Designing a nanobody against bacterial MsrB

An isoleucine next to a methionine in a surface loop marks this site on the bacterial peptide methionine sulfoxide reductase MsrB. Nearby strands and loops add both hydrophobic and charged side chains.

Target sequence: MPRQDEAVAQDKSGDVEKVTIVEVASDGTTKGAVTVDKVVRTKEEWKERLTDEQYYVTREKGTERAFTGKYNKHYEDGVYKCIGCGTPLFASGTKYESGTGWPSFYEPVAEENIDEKMDLSYGMIRTEVLCKRCDAHLGHVFTDGPQPTGLRYCMNSASLDFEPEKKAPSEK

Starting nanobody: QLQLVESGGGLVQAGGSLRLSCTASGSVAPEGWFRQGPGKEREFVAYINLWRGSPYYADSVKGRFTISRDNAKNTLYLQMNSLKSEDTAVYYCAAQDKNDGDRQVWGKGTRVTVSS

This is the structural model for those sequences.
């Protein structure tokens, strides 16, 4: 019964929904596009996999409190992945200090890996950013960002899982 | 974000057309149109994504209104065709404030009156 509300894309077509995402190495280097199954889970399945805060942010479109997220002041080299499905989203090289209290990036690793939806909450126009593969709410994108893109992808730390860059031996 | 200036409103017969413009100065970019009819709350009309150019429309205006943007002039347009009396409203341009990305910046509005 719970699966009917969460699995609309898969339940009666007989086909698993597919999406195209771009895979990346831990240093942010693209490995190319792949077609994968969309990750669809019930609310109960997500609650079992996620902390309460991660669920609130990613499945209920919540926003973590400014200046409290673990990646707000985090600048290690690596890749930020979706906490729900592991899809690579942002590389550390695009992270910058915005002063907003949320981790901010000026572009994703690939536009294929995110979706954007209009968000009219609170009487405002904002562009919601979601994970392409699992529809996790990640945050919002604004046009007040730095060069080269002019964009600010303002993300919740609770939607992200950081993979540090794996350094290869340099003698080659 | 010093100002947004809307223009192009006016009185028009039902079935007619108008084109609204919104020019922004400073560090803001206009992204959308809202409207407020007599005795109603402000409602969404149209939005355009600046980096992808993907338009979004309220159901009540789909197929009749077209949003577009001239990036060189930092100007947002709303082409309104097949106007109806229920389109009568003050139309507001909305943009994001670069100094506070969560703050919406609004223009003064331009009045559109559609007579039957």
């Amino acid at each position: 019964m719970p699966r009917q509300d969460e699995a609309v894309a898969q339940d009666k077509s007989g086909d698993v929904e597919k999406v195209t995402i771009v895979e990346v190495a831990s240093d942010g280097t693209t490995k190319g596009a792949v077609t994968v199954d969309k990750v669809v889970r019930t609310k109960e399945e997500w609650k079992e996999r996620l902390t309460d805060e991660q669920y609130y942010v990613t499945r209920e479109k919540g926003t973590e409190r400014a200046f409290t997220g673990k990646y707000n002041k985090h600048y290690e080299d690596g890749v930020y992945k979706c906490i729900g499905c592991g899809t690579p989203l942002f590389a550390s090289g695009t992270k910058y200090e915005s002063g907003t209290g949320w981790p901010s990036f000026y572009e994703p690793v690939a536009e294929e890996n995110i979706d954007e939806k209009m968000d009219l909450s609170y009487g405002m126009i904002r562009t919601e950013v979601l994970c392409k593969r699992c529809d996790a709410h990640l945050g919002h994108v604004f046009t007040d960002g730095p060069q080269p893109t002019g964009l600010r992808y303002c993300m919740n730390s609770a939607s992200l899982d950081f993979e540090p860059e794996k350094k290869a031996p340099s003698e080659k | 974000q010093l100002q947004l200036v809307e223009s192009g409103g006016g009185l028009v017969q039902a079935g007619g057309s108008l084109r609204l413009s919104c020019t922004a100065s400073g560090s803001v970019a206009p992204e959308g149109w809202f409207r407020q009819g007599p005795g109603k709350e402000r409602e969404f009309v149209a939005y355009i994504n600046l980096w992808r150019g993907s338009p979004y429309y309220a159901d009540s205006v789909k197929g009749r209104f077209t949003i577009s943007r001239d990036n060189a002039k930092n100007t947002l347009y709303l082409q309104m065709n097949s106007l109806k009396s229920e389109d009568t409203a003050v139309y507001y341009c909305a943009a994001q404030d670069k100094n506070d990305g969560d703050r919406q910046v609004w223009g003064k509005g331009t009045r559109v009156t559609v007579s039957s």

All structures and effects on binding here are computed, not measured. Numbering runs sequentially along each chain, without an antibody scheme. Each variant mutates the working design, the best nanobody so far, and is carried forward only where stated.

1. What do G32→L and G101→Y do? G32 grazes target I125, and the G101 backbone hydrogen-bonds to target D144. Prediction: The pair is very harmful, leaving no reliable binding pose. Either glycine may lack room for a large side chain.

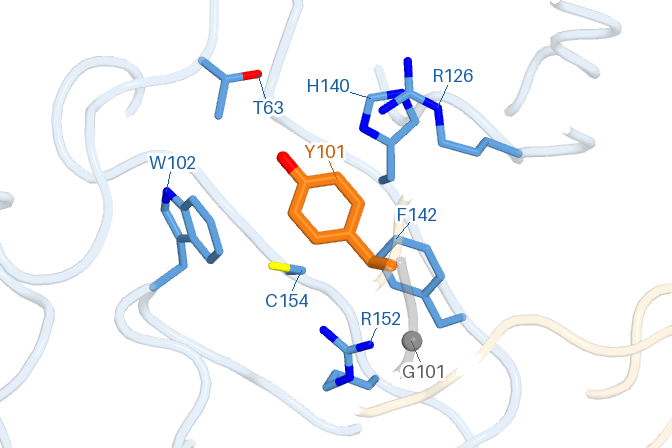
G101→Y, with the old residue gray, the new one orange, and target residues including F142 and R152 blue. These views use one predicted model apiece and draw its polar contacts as dashes; the description keeps to bonds found in a majority of the models.

2. How do L50→N, R52→Y and K98→N fare? L50 rests on target T143, R52 touches target E111 and forms a salt bridge with target E116, and K98 brushes target D144. Prediction: They do great harm, and the nanobody cannot be placed with confidence. Losing the charge pair is one plausible cause.

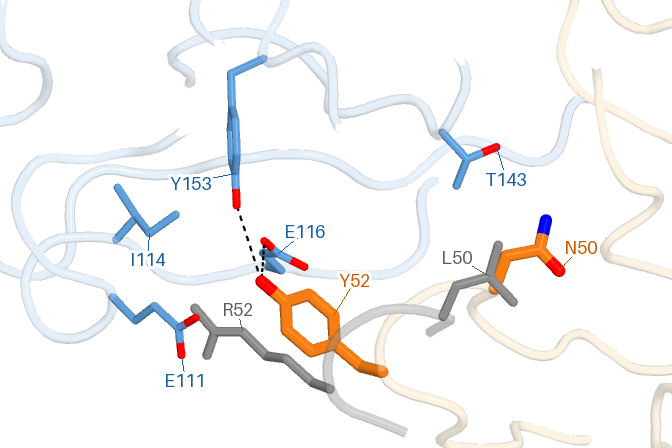
R52→Y and L50→N near target E111, E116 and T143.

3. Does P30→L matter, when P30 has no steady contact with the target? Prediction: It is helpful and joins the working design. L30 makes no steady contact either, but binder E31 now meets target I125, and binder D100 sits near the like-charged target D144. Removing a rigid proline may let the loop settle differently.

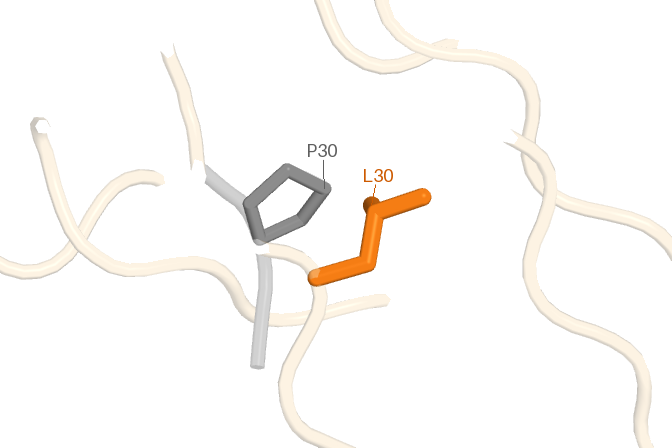
P30→L, with no target residue near enough to draw.

4. What follows from G32→R and Y47→D? G32 lightly touches target I125, while Y47 lies against target M118 and I125 and hydrogen-bonds to target T127. Prediction: The variant is very harmful, with no dependable pose. Charged side chains probably suit this hydrophobic patch poorly.

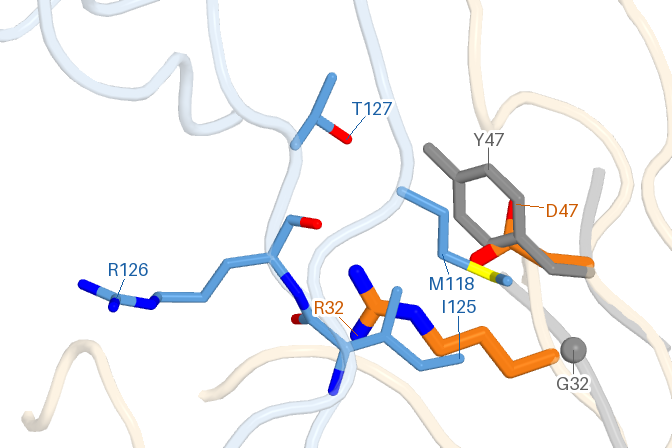
Y47→D and G32→R laid onto the earlier design's pose, near target M118, I125 and T127.

5. What about G32→Q, R52→G and G101→V? G32 grazes target I125, R52 bonds to the target's E111 backbone and E116 side chain, and the G101 backbone bonds to target D144. Prediction: Together they are very harmful, and no convincing complex forms. A lost salt bridge or crowding at either glycine could be responsible.

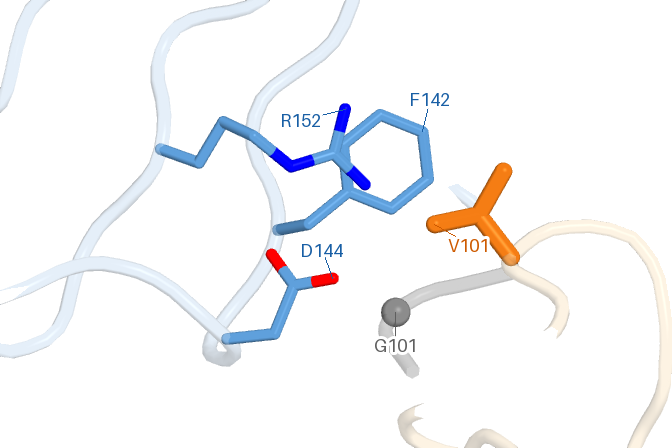
G101→V laid onto the earlier design's pose, near target F142, D144 and R152.

6. What happens with A29→S and S54→K? A29 sits against target T143, and S54 has no steady target partner. Prediction: The pair is helpful, and both are carried forward. S29 keeps the contact and adds a hydrogen bond to target T143, which binder Q96 stops packing against. K54 finds no steady partner. The new hydroxyl may explain the gain, but neither mutation is tested alone.

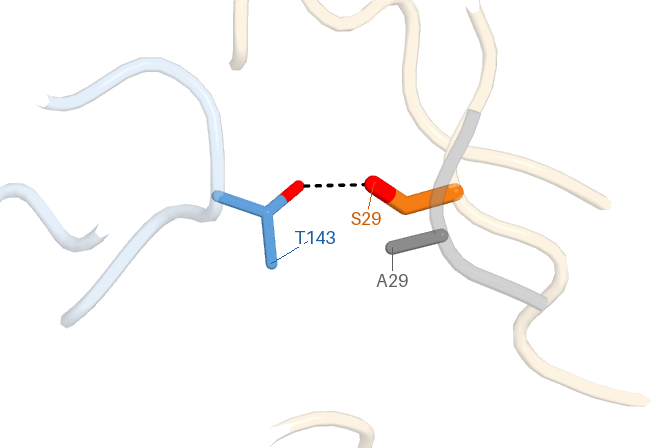
A29→S beside target T143.

7. How do W51→Y and N99→Y affect the design? W51 touches target E116, T127, V141, T143 and L151, with a hydrogen bond to E116, while N99 skims target D144. Prediction: The effect is very harmful. Y51 reaches only target E116 and L151, Y99 remains peripheral, and binder R52 loses its packing against E116. The smaller ring may fill this surface less well, though Y99 could contribute.

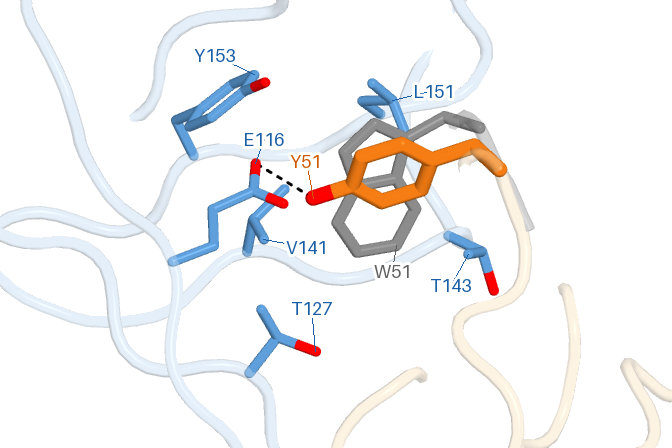
W51→Y among target E116, T127, V141, T143 and L151.

8. What if W51→Y comes with E31→M and Q104→N? W51 has the same partners, E31 grazes target I125, and Q104 lies on target M124 and hydrogen-bonds to the I125 backbone. Prediction: This set is very harmful and gives no trustworthy pose. Shrinking two contact residues at once may loosen the fit.

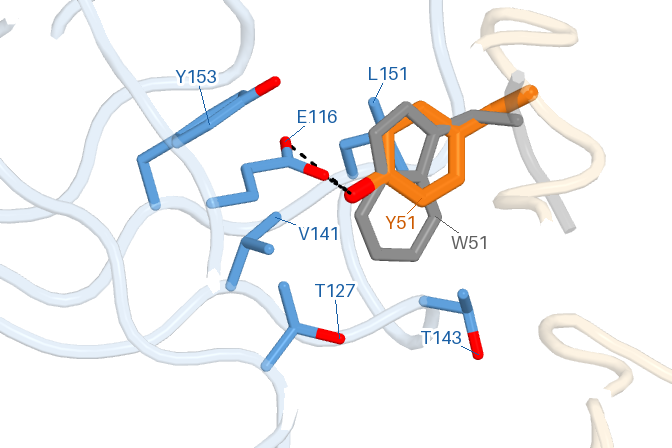
W51→Y with target E116, V141, L151 and Y153.

9. What does Q104→N do alone, at the contact with target M124 and the I125 backbone? Prediction: It is very harmful, and the pose becomes uncertain. Asparagine keeps the amide but is one carbon shorter, so it may struggle to reach in this working design.

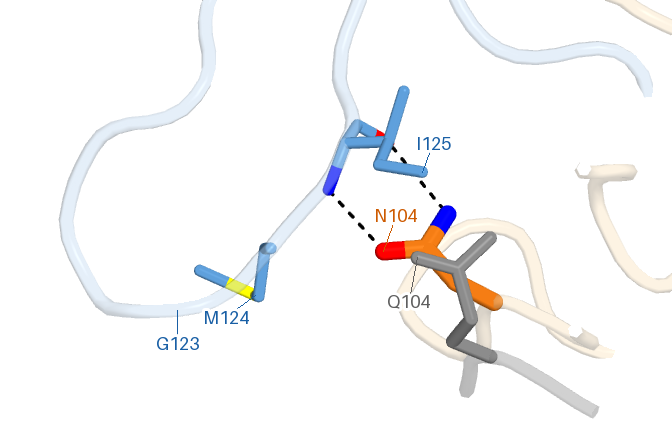
Q104→N beside target G123, M124 and I125.

10. How does Q104→N fare with E31→M and P55→I? Q104 holds target M124 and I125, E31 brushes I125, and P55 has no steady target contact. Prediction: The combination is very helpful, and all three enter the working design. N104 keeps both glutamine contacts, while M31 and I55 make no steady ones. Binder L30 now rests on target I125 and R126, and binder Q96 bonds to the I125 backbone. Binder S29, Y47 and W51 lose their hydrogen bonds to the target. Replacing the proline may permit a shift that suits the shorter amide, but no variant isolates that mutation.

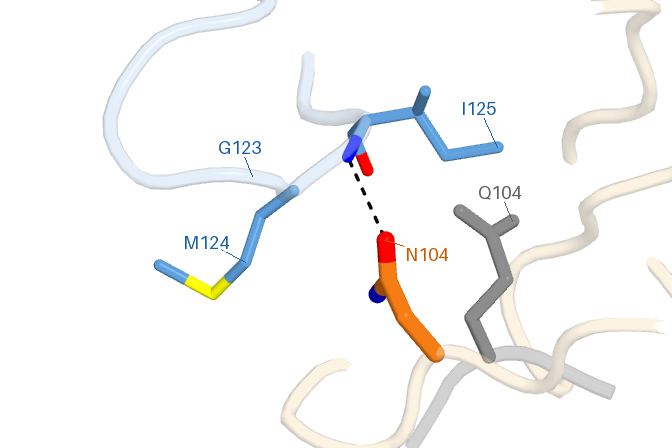
Q104→N and the target's G123, M124 and I125.

11. What comes of R52→K, D100→I and G101→R? R52 pairs with target E116 and hydrogen-bonds to target Y153. D100 lies near target D144, to which the G101 backbone bonds. Prediction: The three prove very harmful, with no credible pose. Lysine may not reproduce arginine's bonds, or the loop may not tolerate its two replacements.

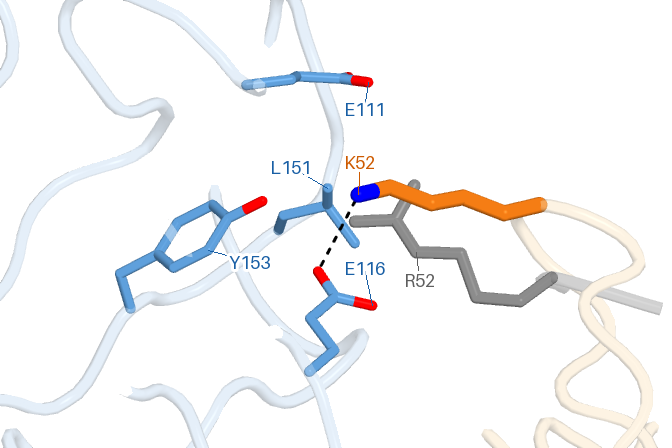
R52→K near target E111, E116 and Y153.

12. What is the effect of S29→L, Q96→E and D100→H? S29 touches target T143, Q96 bonds to the target's I125 backbone, and D100 neighbors target D144. Prediction: This variant is very harmful. L29 still touches T143, H100 grazes D144, and E96 moves to target F142 and T143, hydrogen-bonding to the latter. Despite some gains elsewhere, binder L30 loses target R126, binder K98 loses its bond to T143, and binder D102 loses its salt bridge with target R152. These losses may outweigh the new contacts.

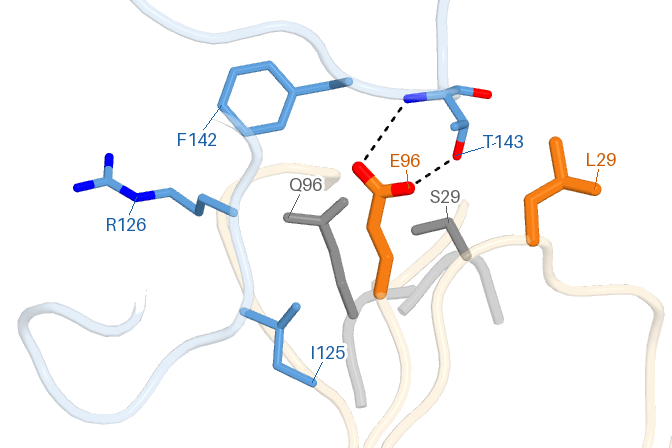
Q96→E and S29→L near target I125, R126, F142 and T143.

13. What does D100→G do, removing a negative charge close to the acidic target D144? Prediction: It is very harmful. G100 has no steady contact, and binder D102 gives up its salt bridge with target R152 and meets target R126. Binder W51 and R52 each gain a contact. Aspartate may hold the loop in a useful shape, since the R152 bridge also disappears in the variant carrying H100.

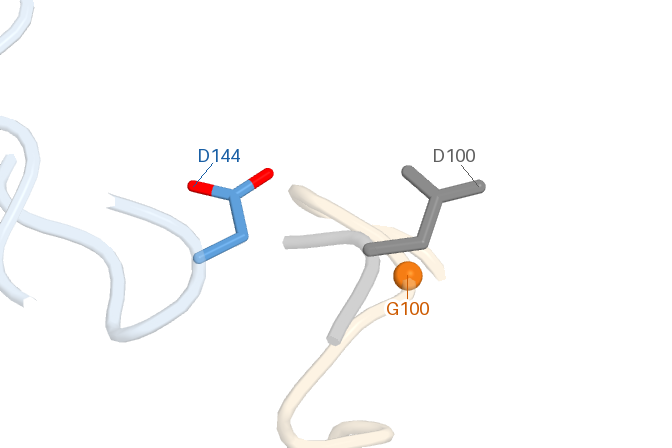
D100→G beside target D144.

14. How do L30→Y, W51→Y and Y56→M perform? L30 touches target I125 and R126, W51 covers target V141, T143 and L151, and Y56 rests on target M118. Prediction: They are very harmful, leaving the complex without a reliable arrangement. Reshaping three packing contacts together probably spoils the fit.

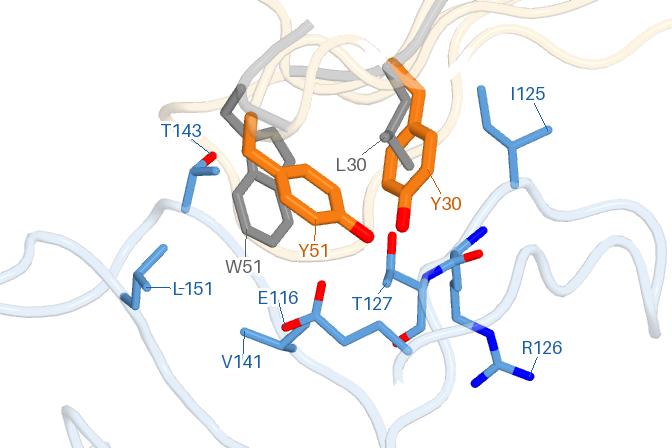
W51→Y and L30→Y laid onto the earlier design's pose, near target I125, R126, V141 and L151.

15. What about W51→Y alone, where the tryptophan covers target V141, T143 and L151? Prediction: It is harmless but brings no clear gain, so W51 stays. Y51 keeps T143 and L151 and hydrogen-bonds to target T127, while binder D102 loses its bridge to target R152. The new bond may offset the losses, and the previous variant's harm likely involves its other mutations.

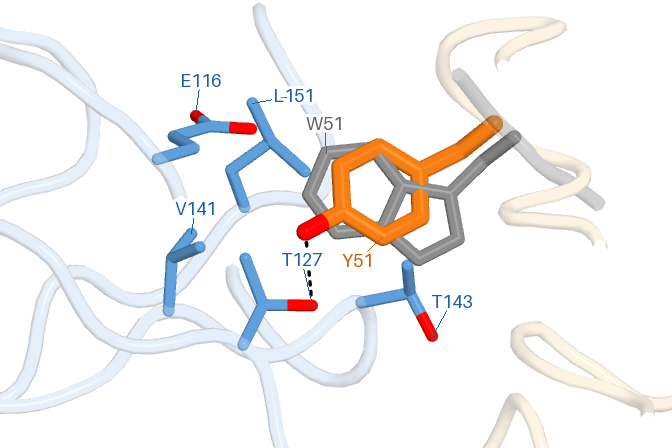
W51→Y near target T127, V141, T143 and L151.

16. What results from N49→R, Y56→T and G101→L? N49 skims target T127, Y56 lies on target M118, and the G101 backbone bonds to target D144. Prediction: The outcome is very harmful, with no dependable pose. Added bulk at binder position 49 or 101, or the lost aromatic ring, could explain it.

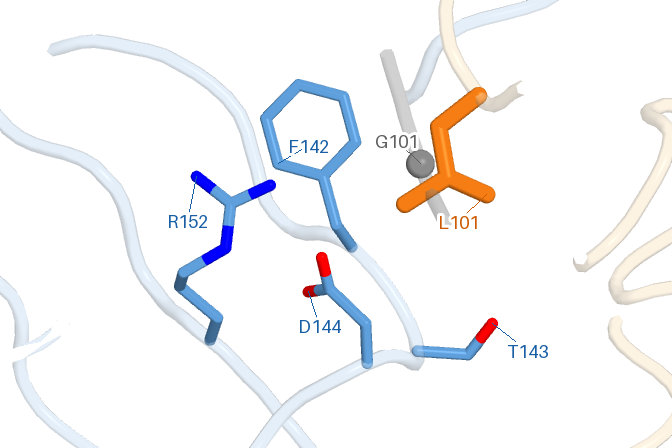
G101→L near target F142, T143, D144 and R152.

The best design is variant 10, carrying A29→S, P30→L, E31→M, S54→K, P55→I and Q104→N. It is predicted to be far better than the start, with a confidently modelled interface.

Final nanobody: QLQLVESGGGLVQAGGSLRLSCTASGSVSLMGWFRQGPGKEREFVAYINLWRGKIYYADSVKGRFTISRDNAKNTLYLQMNSLKSEDTAVYYCAAQDKNDGDRNVWGKGTRVTVSS

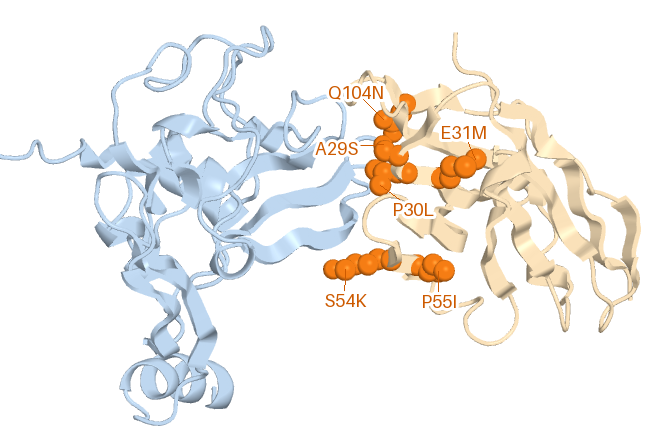
The final complex, with the target pale blue, the binder pale orange, and side chains that differ from the start as orange spheres.

The predictions favor hydrophobic and aromatic cover for target M118, L120 and I125, supplied by binder L30, F34, F44, Y47 and Y56. At binder position 51, tryptophan or, in the final setting, tyrosine suits target T143 and L151, and a small serine at 29 also fits against T143. Around this core, the models favor binder R52 opposite target E116, binder D102 near target R152, and amides at binder positions 96 and 104 bonding to the target's I125 backbone. Asparagine at 104 succeeds here only alongside M31 and I55.

The predictions also favor keeping binder D100 despite its acidic neighbor. They discourage adding charge over the hydrophobic patch, replacing binder R52, and enlarging binder G32 or G101, though these three warnings rest on variants with several mutations.